The surface our binder covers on orotate phosphoribosyltransferase is made mostly of strands and their connecting loops, with a few helical residues alongside. It mixes exposed hydrophobic side chains with charged ones and with backbone groups available for hydrogen bonding. The binder is an antibody Fv, a paired heavy and light variable domain.

The target sequence: MPVNPEYRSRLLELIRREAVRLGEVKLSKGSTSPYYIDCRMVTTHPEGAFLLGEVILDMLEGMAVDAIGGPTLGADPIVGAVCYASYCRNRPLPGFIVRKAAKEHGLQKMIEGHLRPGANVVVVEDVLTTGGSVLEAIGEIVKAGGKVVQIIGIVDRLQGARERFEAAGHRFTPIFTKTDLGLQ

The starting design: VH: EVQLLESGGGVVQPGGSLRLSCAASGFTFSSSVMNWVRQAPGRGLEWVSAILGNGAYTYYADSVKGRFTISRDNSKNTLYLQMNSLRAEDTAVYYCAKLFASEGEDDPSRFTNYWGQGTLVTVSS VL: DIVMTQSPLSLPVTPGEPASISCRSSQSLYSSIVGNALDWYLQKPGQSPQLLIYLASNRASGVPDRFSGSGSGTDFTLKISRVEAEDVGVYYCMQTFTNPFTFGQGTRLEIK

Modelled complex:
Amino acid sequence: MPVNPEYRSRLLELIRREAVRLGEVKLSKGSTSPYYIDCRMVTTHPEGAFLLGEVILDMLEGMAVDAIGGPTLGADPIVGAVCYASYCRNRPLPGFIVRKAAKEHGLQKMIEGHLRPGANVVVVEDVLTTGGSVLEAIGEIVKAGGKVVQIIGIVDRLQGARERFEAAGHRFTPIFTKTDLGLQ
Amino acid sequence: EVQLLESGGGVVQPGGSLRLSCAASGFTFSSSVMNWVRQAPGRGLEWVSAILGNGAYTYYADSVKGRFTISRDNSKNTLYLQMNSLRAEDTAVYYCAKLFASEGEDDPSRFTNYWGQGTLVTVSS
Amino acid sequence: DIVMTQSPLSLPVTPGEPASISCRSSQSLYSSIVGNALDWYLQKPGQSPQLLIYLASNRASGVPDRFSGSGSGTDFTLKISRVEAEDVGVYYCMQTFTNPFTFGQGTRLEIK
Repeated sequence: MPVNPEYRSRLLELIRREAVRLGEVKLSKGSTSPYYIDCRMVTTHPEGAFLLGEVILDMLEGMAVDAIGGPTLGADPIVGAVCYASYCRNRPLPGFIVRKAAKEHGLQKMIEGHLRPGANVVVVEDVLTTGGSVLEAIGEIVKAGGKVVQIIGIVDRLQGARERFEAAGHRFTPIFTKTDLGLQ
Repeated sequence: EVQLLESGGGVVQPGGSLRLSCAASGFTFSSSVMNWVRQAPGRGLEWVSAILGNGAYTYYADSVKGRFTISRDNSKNTLYLQMNSLRAEDTAVYYCAKLFASEGEDDPSRFTNYWGQGTLVTVSS
Repeated sequence: DIVMTQSPLSLPVTPGEPASISCRSSQSLYSSIVGNALDWYLQKPGQSPQLLIYLASNRASGVPDRFSGSGSGTDFTLKISRVEAEDVGVYYCMQTFTNPFTFGQGTRLEIK
């Protein structure tokens, strides 16, 4: 099924209203930006959580997916929203969270939640810049026996993440790019 | 040599309207966030409004929201501020300013900002 | 709105001596995306304002290295290591953490 166009449109407007913020940001490689995108203003918004759950499940329709997860903290509310929506549709999709490496090492568990060896996994993130944190999370998922079938971002800033994901053999589908938001 | 030149200031009665203009040169106007900042006589600075380079996003201080409209014409390198329902507390020098570097700019000169000389708006009965 | 409070409001200084200006915000200006969203400006007598420091600690282009910014969260400091005659004017901090952007009330630096 295609993504519900009303929900996609409402999500776009919510991102424009709540997430796009004016302010000087230093980008990688020494350049700057006069705006930034804080998608947590949407992922922790009641309407945003509802719309993300519905939109992402529509994007996954027809795919064999066993779990959804992503790197903390940007992915955490997205995973929760999708888990909730999946139960409401009677097609439960368990979630997990990938921790960043802490000061402890060795036997420290990097995956929290529901991930079984052999699972087909969708990886989510709120804003994609270079894609580095997602690729690190994918490394941990593969170590745990997961098979990444799709990467989904809420907003792709068009800063090289797609190219890196595709070079690593992963499918990437952002819900929106910065161009969809009317940003330069 | 960046230049920002404001015009359109003057004396107006409460409830009146005025449109400020700012002619810009010496930088890529269409990729620059532009701002209005005001300073009441003998007082400090107050940020008023901003607009992104392509005009897609506008921002306002609460004190002017609903009364002022920022806009731009990139073909004329001109920034505007339409001021309606003017009040005595709107009396100030209004500055046109580029407060942030352009998107993706890597020129060392981008680490400064630019201001016009300002135009005086006086709201009195 | 975020209230920005500067101290002192008046700062007489002997040329060649250091100066320090404090700026406090009513809430944290730290963002994990941008860092500390606090800028410093100087308005010299009869002139428009000019940027000195952006994002708490970065000197703007053309600003002498005797100016430095520090601080985080709610407490920020502008330092001038050796005040010169051309440094006279009113100094403002401005937060860019959230709309509307807000300025401190200003610090007038004067030569004794």

Every structure and binding effect we discuss is a computed prediction, and none is a measurement. Heavy-chain residues carry the prefix H:, light-chain residues L:, and target residues no prefix. Numbering runs sequentially along each chain, without a standard antibody scheme. We compare each candidate with the parent, meaning the best design so far.

## Candidate 1: L:S31

We begin with L:S31→N, in CDR-L1, which is predicted to bind more tightly. The serine has no consistent contact with the target, while asparagine just reaches Y36, D38 and R40. A slightly longer side chain that can donate and accept hydrogen bonds plausibly suits this polar patch, although the contacts are light and L:T98 loses its hydrogen bond to R21. This candidate becomes the parent.

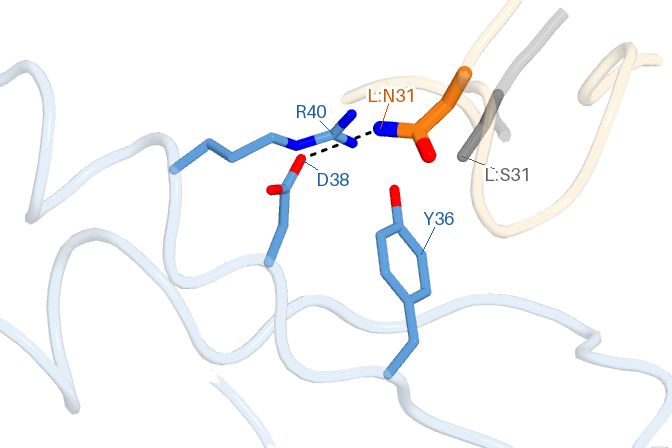
L:S31→N near Y36, D38 and R40, with the old side chain gray, the new one orange and target residues blue. These views use one predicted model apiece and draw its polar contacts as dashes; the description keeps to bonds found in a majority of the models.

## Candidate 2: L:S32

Next door, L:S32→G is expected to reduce affinity. The serine hydrogen-bonds to R40, whereas glycine makes no lasting contact. Losing a partner for the arginine is the simplest explanation, and the parent keeps its serine.

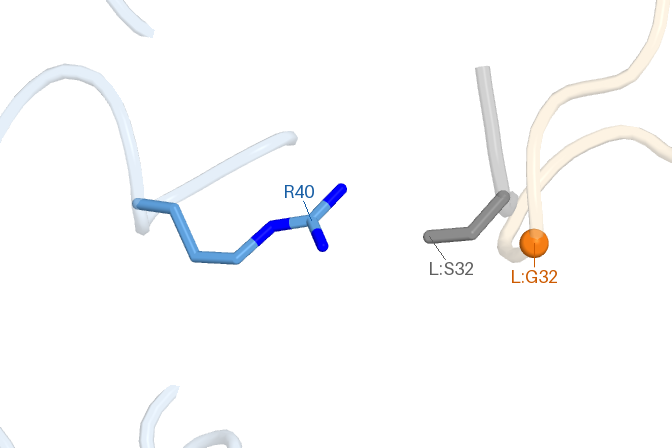
L:S32→G beside target residue R40.

## Candidate 3: H:Y57 and H:Y59

In CDR-H2, the pair H:Y57→H and H:Y59→F is predicted to bind much more weakly. H:Y57 lies against R16, V20 and L183 and hydrogen-bonds to the backbone of L181. The smaller histidine keeps V20 and L183 but gives up R16 and that bond. Phenylalanine at H:59 still rests on L22, and the L:T98 bond to R21 returns. The contacts make H:57 the likelier culprit, but we cannot separate the swaps, and neither is kept.

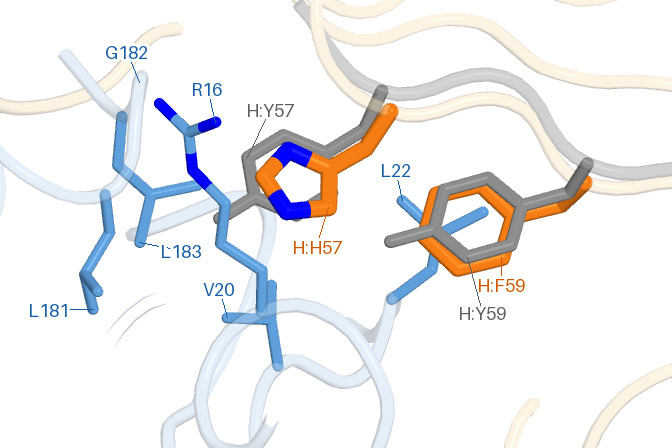
H:Y57→H and H:Y59→F with R16, V20, L22, L181, G182 and L183.

## Candidate 4: L:F101

With L:F101→G, in CDR-L3, predicted affinity is essentially unchanged. The ring's contact with L22 disappears, but L:N99 now leans on L22 and hydrogen-bonds to its backbone, perhaps compensating. Elsewhere, H:E103 trades its salt bridge with R157 for contact with Q184, and L:V34 leaves V25. We stay with the parent.

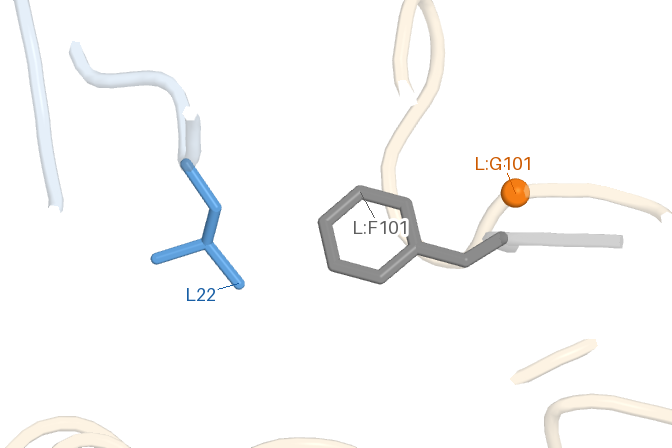
L:F101→G next to L22.

## Candidate 5: L:I33

Back in CDR-L1, L:I33→V gives a design predicted to bind more weakly. Isoleucine spans Y36 and D38, while valine, one carbon shorter, reaches only Y36. H:P108 also loses contact with G30, though L:T98 regains its bond to R21. The extra reach of isoleucine appears useful, and it stays.

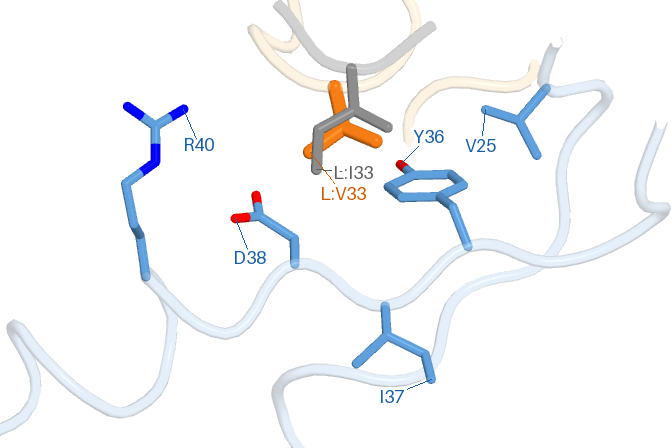
L:I33→V among V25, Y36, I37, D38 and R40.

## Candidate 6: H:Y57 and H:P108

Combining H:Y57→E with H:P108→N, in CDR-H3, is expected to reduce affinity sharply. The prediction yields no reliable binding arrangement, so we cannot describe new contacts. Glutamate would replace a broad ring with a charge beside the hydrophobic V20 and L183, and asparagine would remove a rigid proline that sits against G30. Either could matter, although both poorly performing pairs so far remove H:Y57. The parent stands.

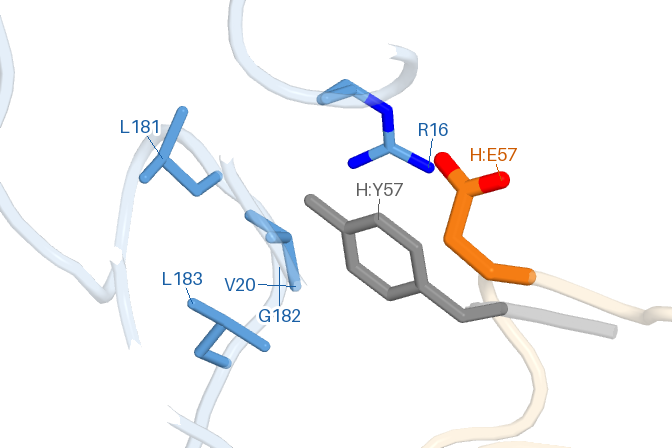
H:Y57→E, laid onto the earlier design's pose, with R16, V20, L181, G182 and L183.

## Candidate 7: L:F97

The CDR-L3 swap L:F97→E is predicted to weaken binding. In the parent, phenylalanine only brushes R21 and Y36. Glutamate hydrogen-bonds to R21 through its own backbone, but no salt bridge appears. Its charge may pay a price in lost water without finding a partner, though the contacts do not settle this. We retain phenylalanine.

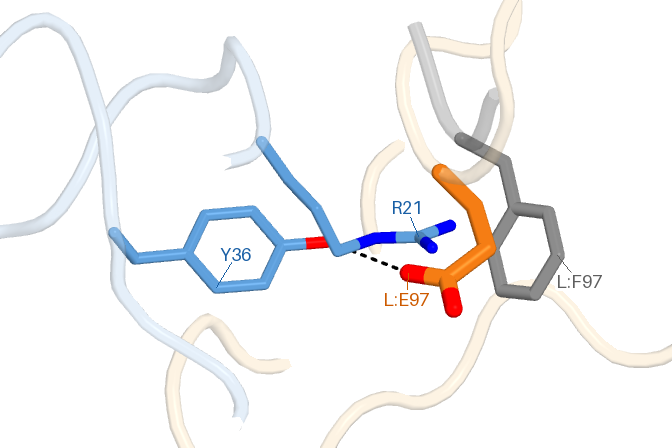
L:F97→E near R21 and Y36.

## Candidate 8: H:L52

For H:L52→W, in CDR-H2, the prediction is far weaker binding. Leucine lightly touches L22 and L183, and tryptophan presses against V20, Y35 and L183. That looks like better packing, but over in CDR-H3 the backbone hydrogen bond between H:G104 and T32 is lost. The bulky ring may shift how the antibody sits, costing more than it gains. Leucine remains.

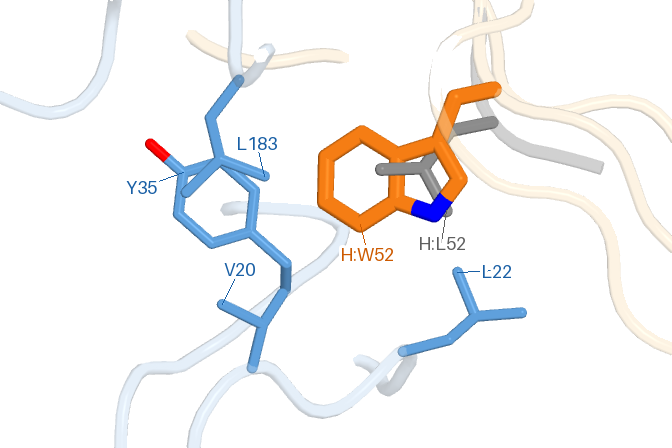
H:L52→W with V20, L22, Y35 and L183.

## Candidate 9: H:S102

H:S102→D, in CDR-H3, leaves expected affinity about where it was. Serine grazes T32 and P34. Aspartate makes a hydrogen bond to T32, and L:F97 gains one to Y36, both through binder backbone. The new carboxylate itself finds no evident partner, which may explain the lack of benefit. The parent is unchanged.

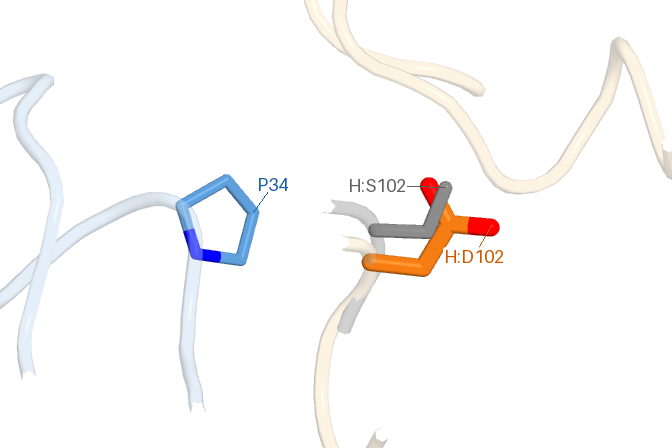
H:S102→D beside P34.

## Candidate 10: H:A50 and L:I33

Together, H:A50→S and L:I33→G are predicted to bind more weakly. At H:50, in CDR-H2, either residue only skims L22. Glycine at L:33 abandons Y36 and D38 and merely brushes K26. The contacts of L:S32 with R40, L:V34 with Y36 and L:N58 with K26 go too, while L:T96 gains a hydrogen bond to E24. Given the valine result, we suspect the missing isoleucine, without ruling out H:50. Both swaps are dropped.

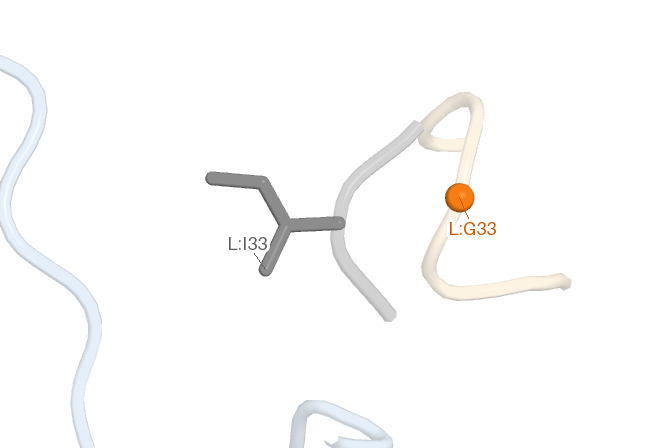
L:I33→G, with the old binder laid onto the new pose and no target residue close enough to draw.

## Candidate 11: H:S102 and H:T112

H:S102→D returns alongside H:T112→N, also in CDR-H3, and predicted binding is much the same as the parent's. This time aspartate only grazes T32 and P34, as serine does, so its earlier hydrogen bond looks fragile. Neither residue at H:112 engages the target, and H:P108 slips off G30. Both positions seem to tolerate these swaps, but we carry neither forward.

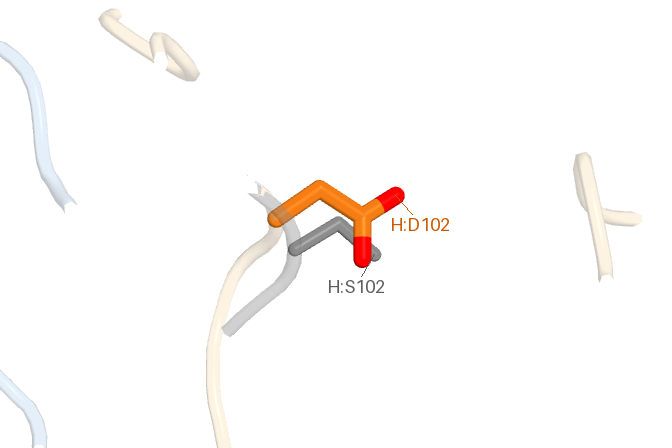
H:S102→D, with no target residue near enough to be shown.

## Candidate 12: H:Y59

We expect lower affinity from H:Y59→S. Tyrosine rests against L22, which the small serine scarcely reaches. H:V33 also loses L22, and the hydrogen bonds from H:G104 to T32 and L:S32 to R40 disappear, while H:P108 picks up S31. The ring probably helps seat the heavy chain around this hydrophobic side chain, and it stays.

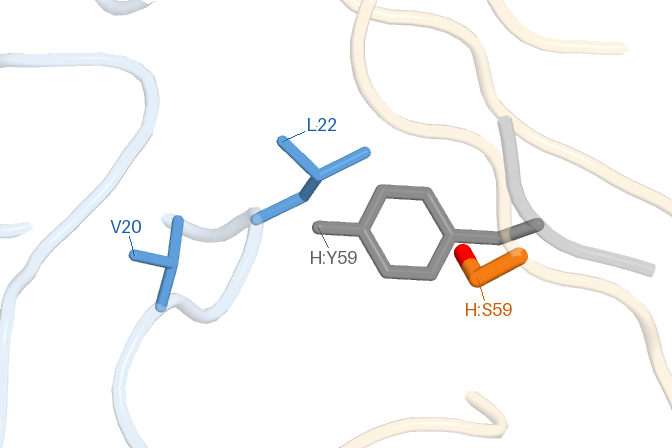
H:Y59→S near V20 and L22.

## Candidate 13: H:A101 and L:T98

The swaps H:A101→Y, in CDR-H3, and L:T98→F, in CDR-L3, are together expected to reduce affinity. Tyrosine lies against T32 but loses the hydrogen bond that alanine's backbone makes to E24. Phenylalanine turns a glancing contact with R21 into a firmer one. Meanwhile, the H:G104 bond to T32 and the L:V34 contact with V25 are lost. Added bulk may again disturb the fit, but we cannot say which ring is responsible. We keep the parent.

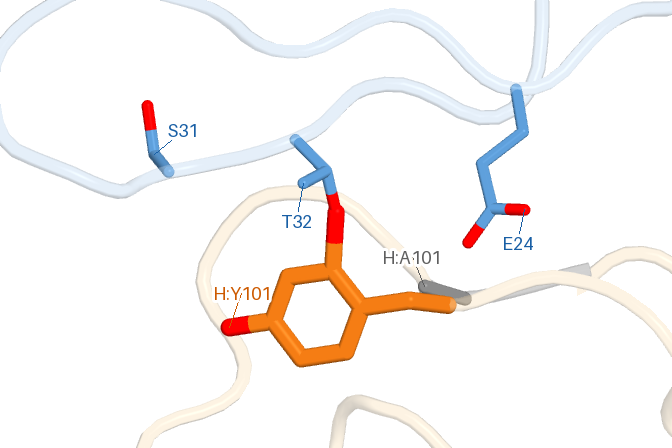
H:A101→Y with E24, S31 and T32.

## Candidate 14: L:S32

L:S32→N yields a candidate predicted to bind more weakly. Asparagine is polar, yet it only brushes R40, where serine makes a hydrogen bond. H:E103 gains a bond to Y35 and L:F97 one to Y36, but H:G104 loses its bond to T32. Taken with glycine, this suggests that serine has the length and geometry to meet R40, so it remains.

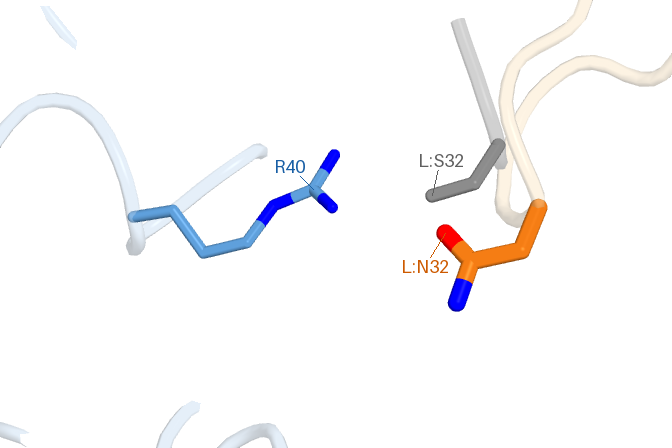
L:S32→N beside R40.

## Candidate 15: H:E105 and L:Y54

Pairing H:E105→S, in CDR-H3, with the framework swap L:Y54→P is expected to enhance affinity. Glutamate only skims G30, S31 and T32, whereas serine forms a backbone-to-backbone hydrogen bond with T32, and the backbone of H:S102 now bonds to T32 as well. Proline gives up the tyrosine's contact with E24, and L:N58 loses its bond to K26. A smaller, neutral residue may let CDR-H3 settle against the strand, but neither swap is tested alone. Both enter the new parent.

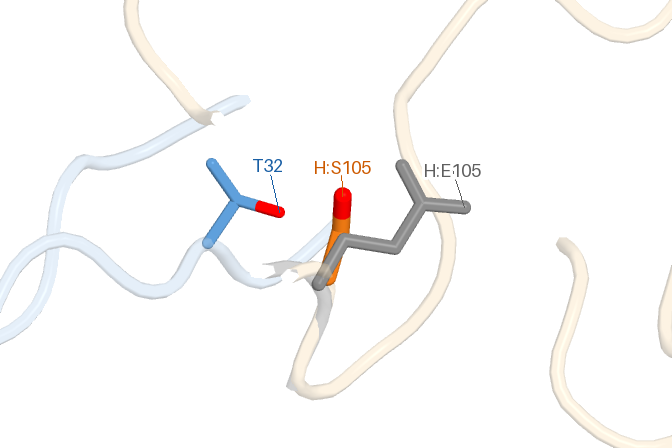
H:E105→S next to T32.

## Candidate 16: L:P100

With L:P100→V, in CDR-L3, the design is predicted to bind more tightly. Neither proline nor valine makes steady contact with the target. However, neighboring L:N99 now hydrogen-bonds to the backbone of V20 and rests against R21, and H:L52 closes onto L22. The effect is presumably indirect, with the loop adjusting once proline's backbone constraint is gone. We carry this swap forward.

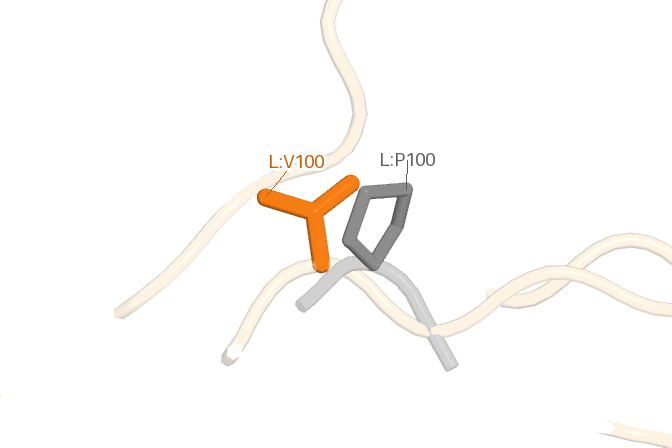
L:P100→V, with no target residue close enough to draw.

## What this target wants

The best design overall carries L:S31→N, H:E105→S, L:Y54→P and L:P100→V. It is predicted to bind far more tightly than the start, and its interface is modelled with confidence.

Its sequence: VH: EVQLLESGGGVVQPGGSLRLSCAASGFTFSSSVMNWVRQAPGRGLEWVSAILGNGAYTYYADSVKGRFTISRDNSKNTLYLQMNSLRAEDTAVYYCAKLFASEGSDDPSRFTNYWGQGTLVTVSS VL: DIVMTQSPLSLPVTPGEPASISCRSSQSLYNSIVGNALDWYLQKPGQSPQLLIPLASNRASGVPDRFSGSGSGTDFTLKISRVEAEDVGVYYCMQTFTNVFTFGQGTRLEIK

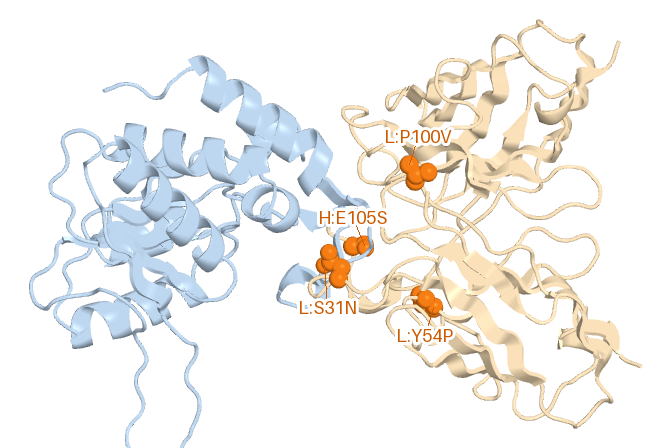
The whole final complex, with the target pale blue, the binder pale orange and side chains that differ from the start as orange spheres.

The predictions favor hydrophobic cover for L22, supplied by H:V33, H:L52, H:Y59 and H:F100, with the ring of L:F101 apparently dispensable. Nearby, they favor tyrosine at H:57, lying across R16, V20 and L183 while bonding to the backbone of L181, although that position is only tested in paired swaps.

Around Y36, D38 and R40, they favor closely matched lengths: asparagine at L:31, which ends up hydrogen-bonded to D38, serine at L:32 for R40, and isoleucine at L:33. Along E24 and T32, the preferred design uses the backbone of small CDR-H3 residues, H:A101, H:S102, H:G104 and H:S105. Valine in place of proline at L:100 appears to help L:N99 meet the strand from V20 to L22.

The predictions argue against tryptophan at H:52, shrinking L:I33 or H:Y59 to much smaller or shorter-reaching residues, replacing L:S32 with glycine or asparagine, and glutamate at L:97. Above all, they favor added contacts that leave the existing fit intact, particularly the backbone pairing with T32.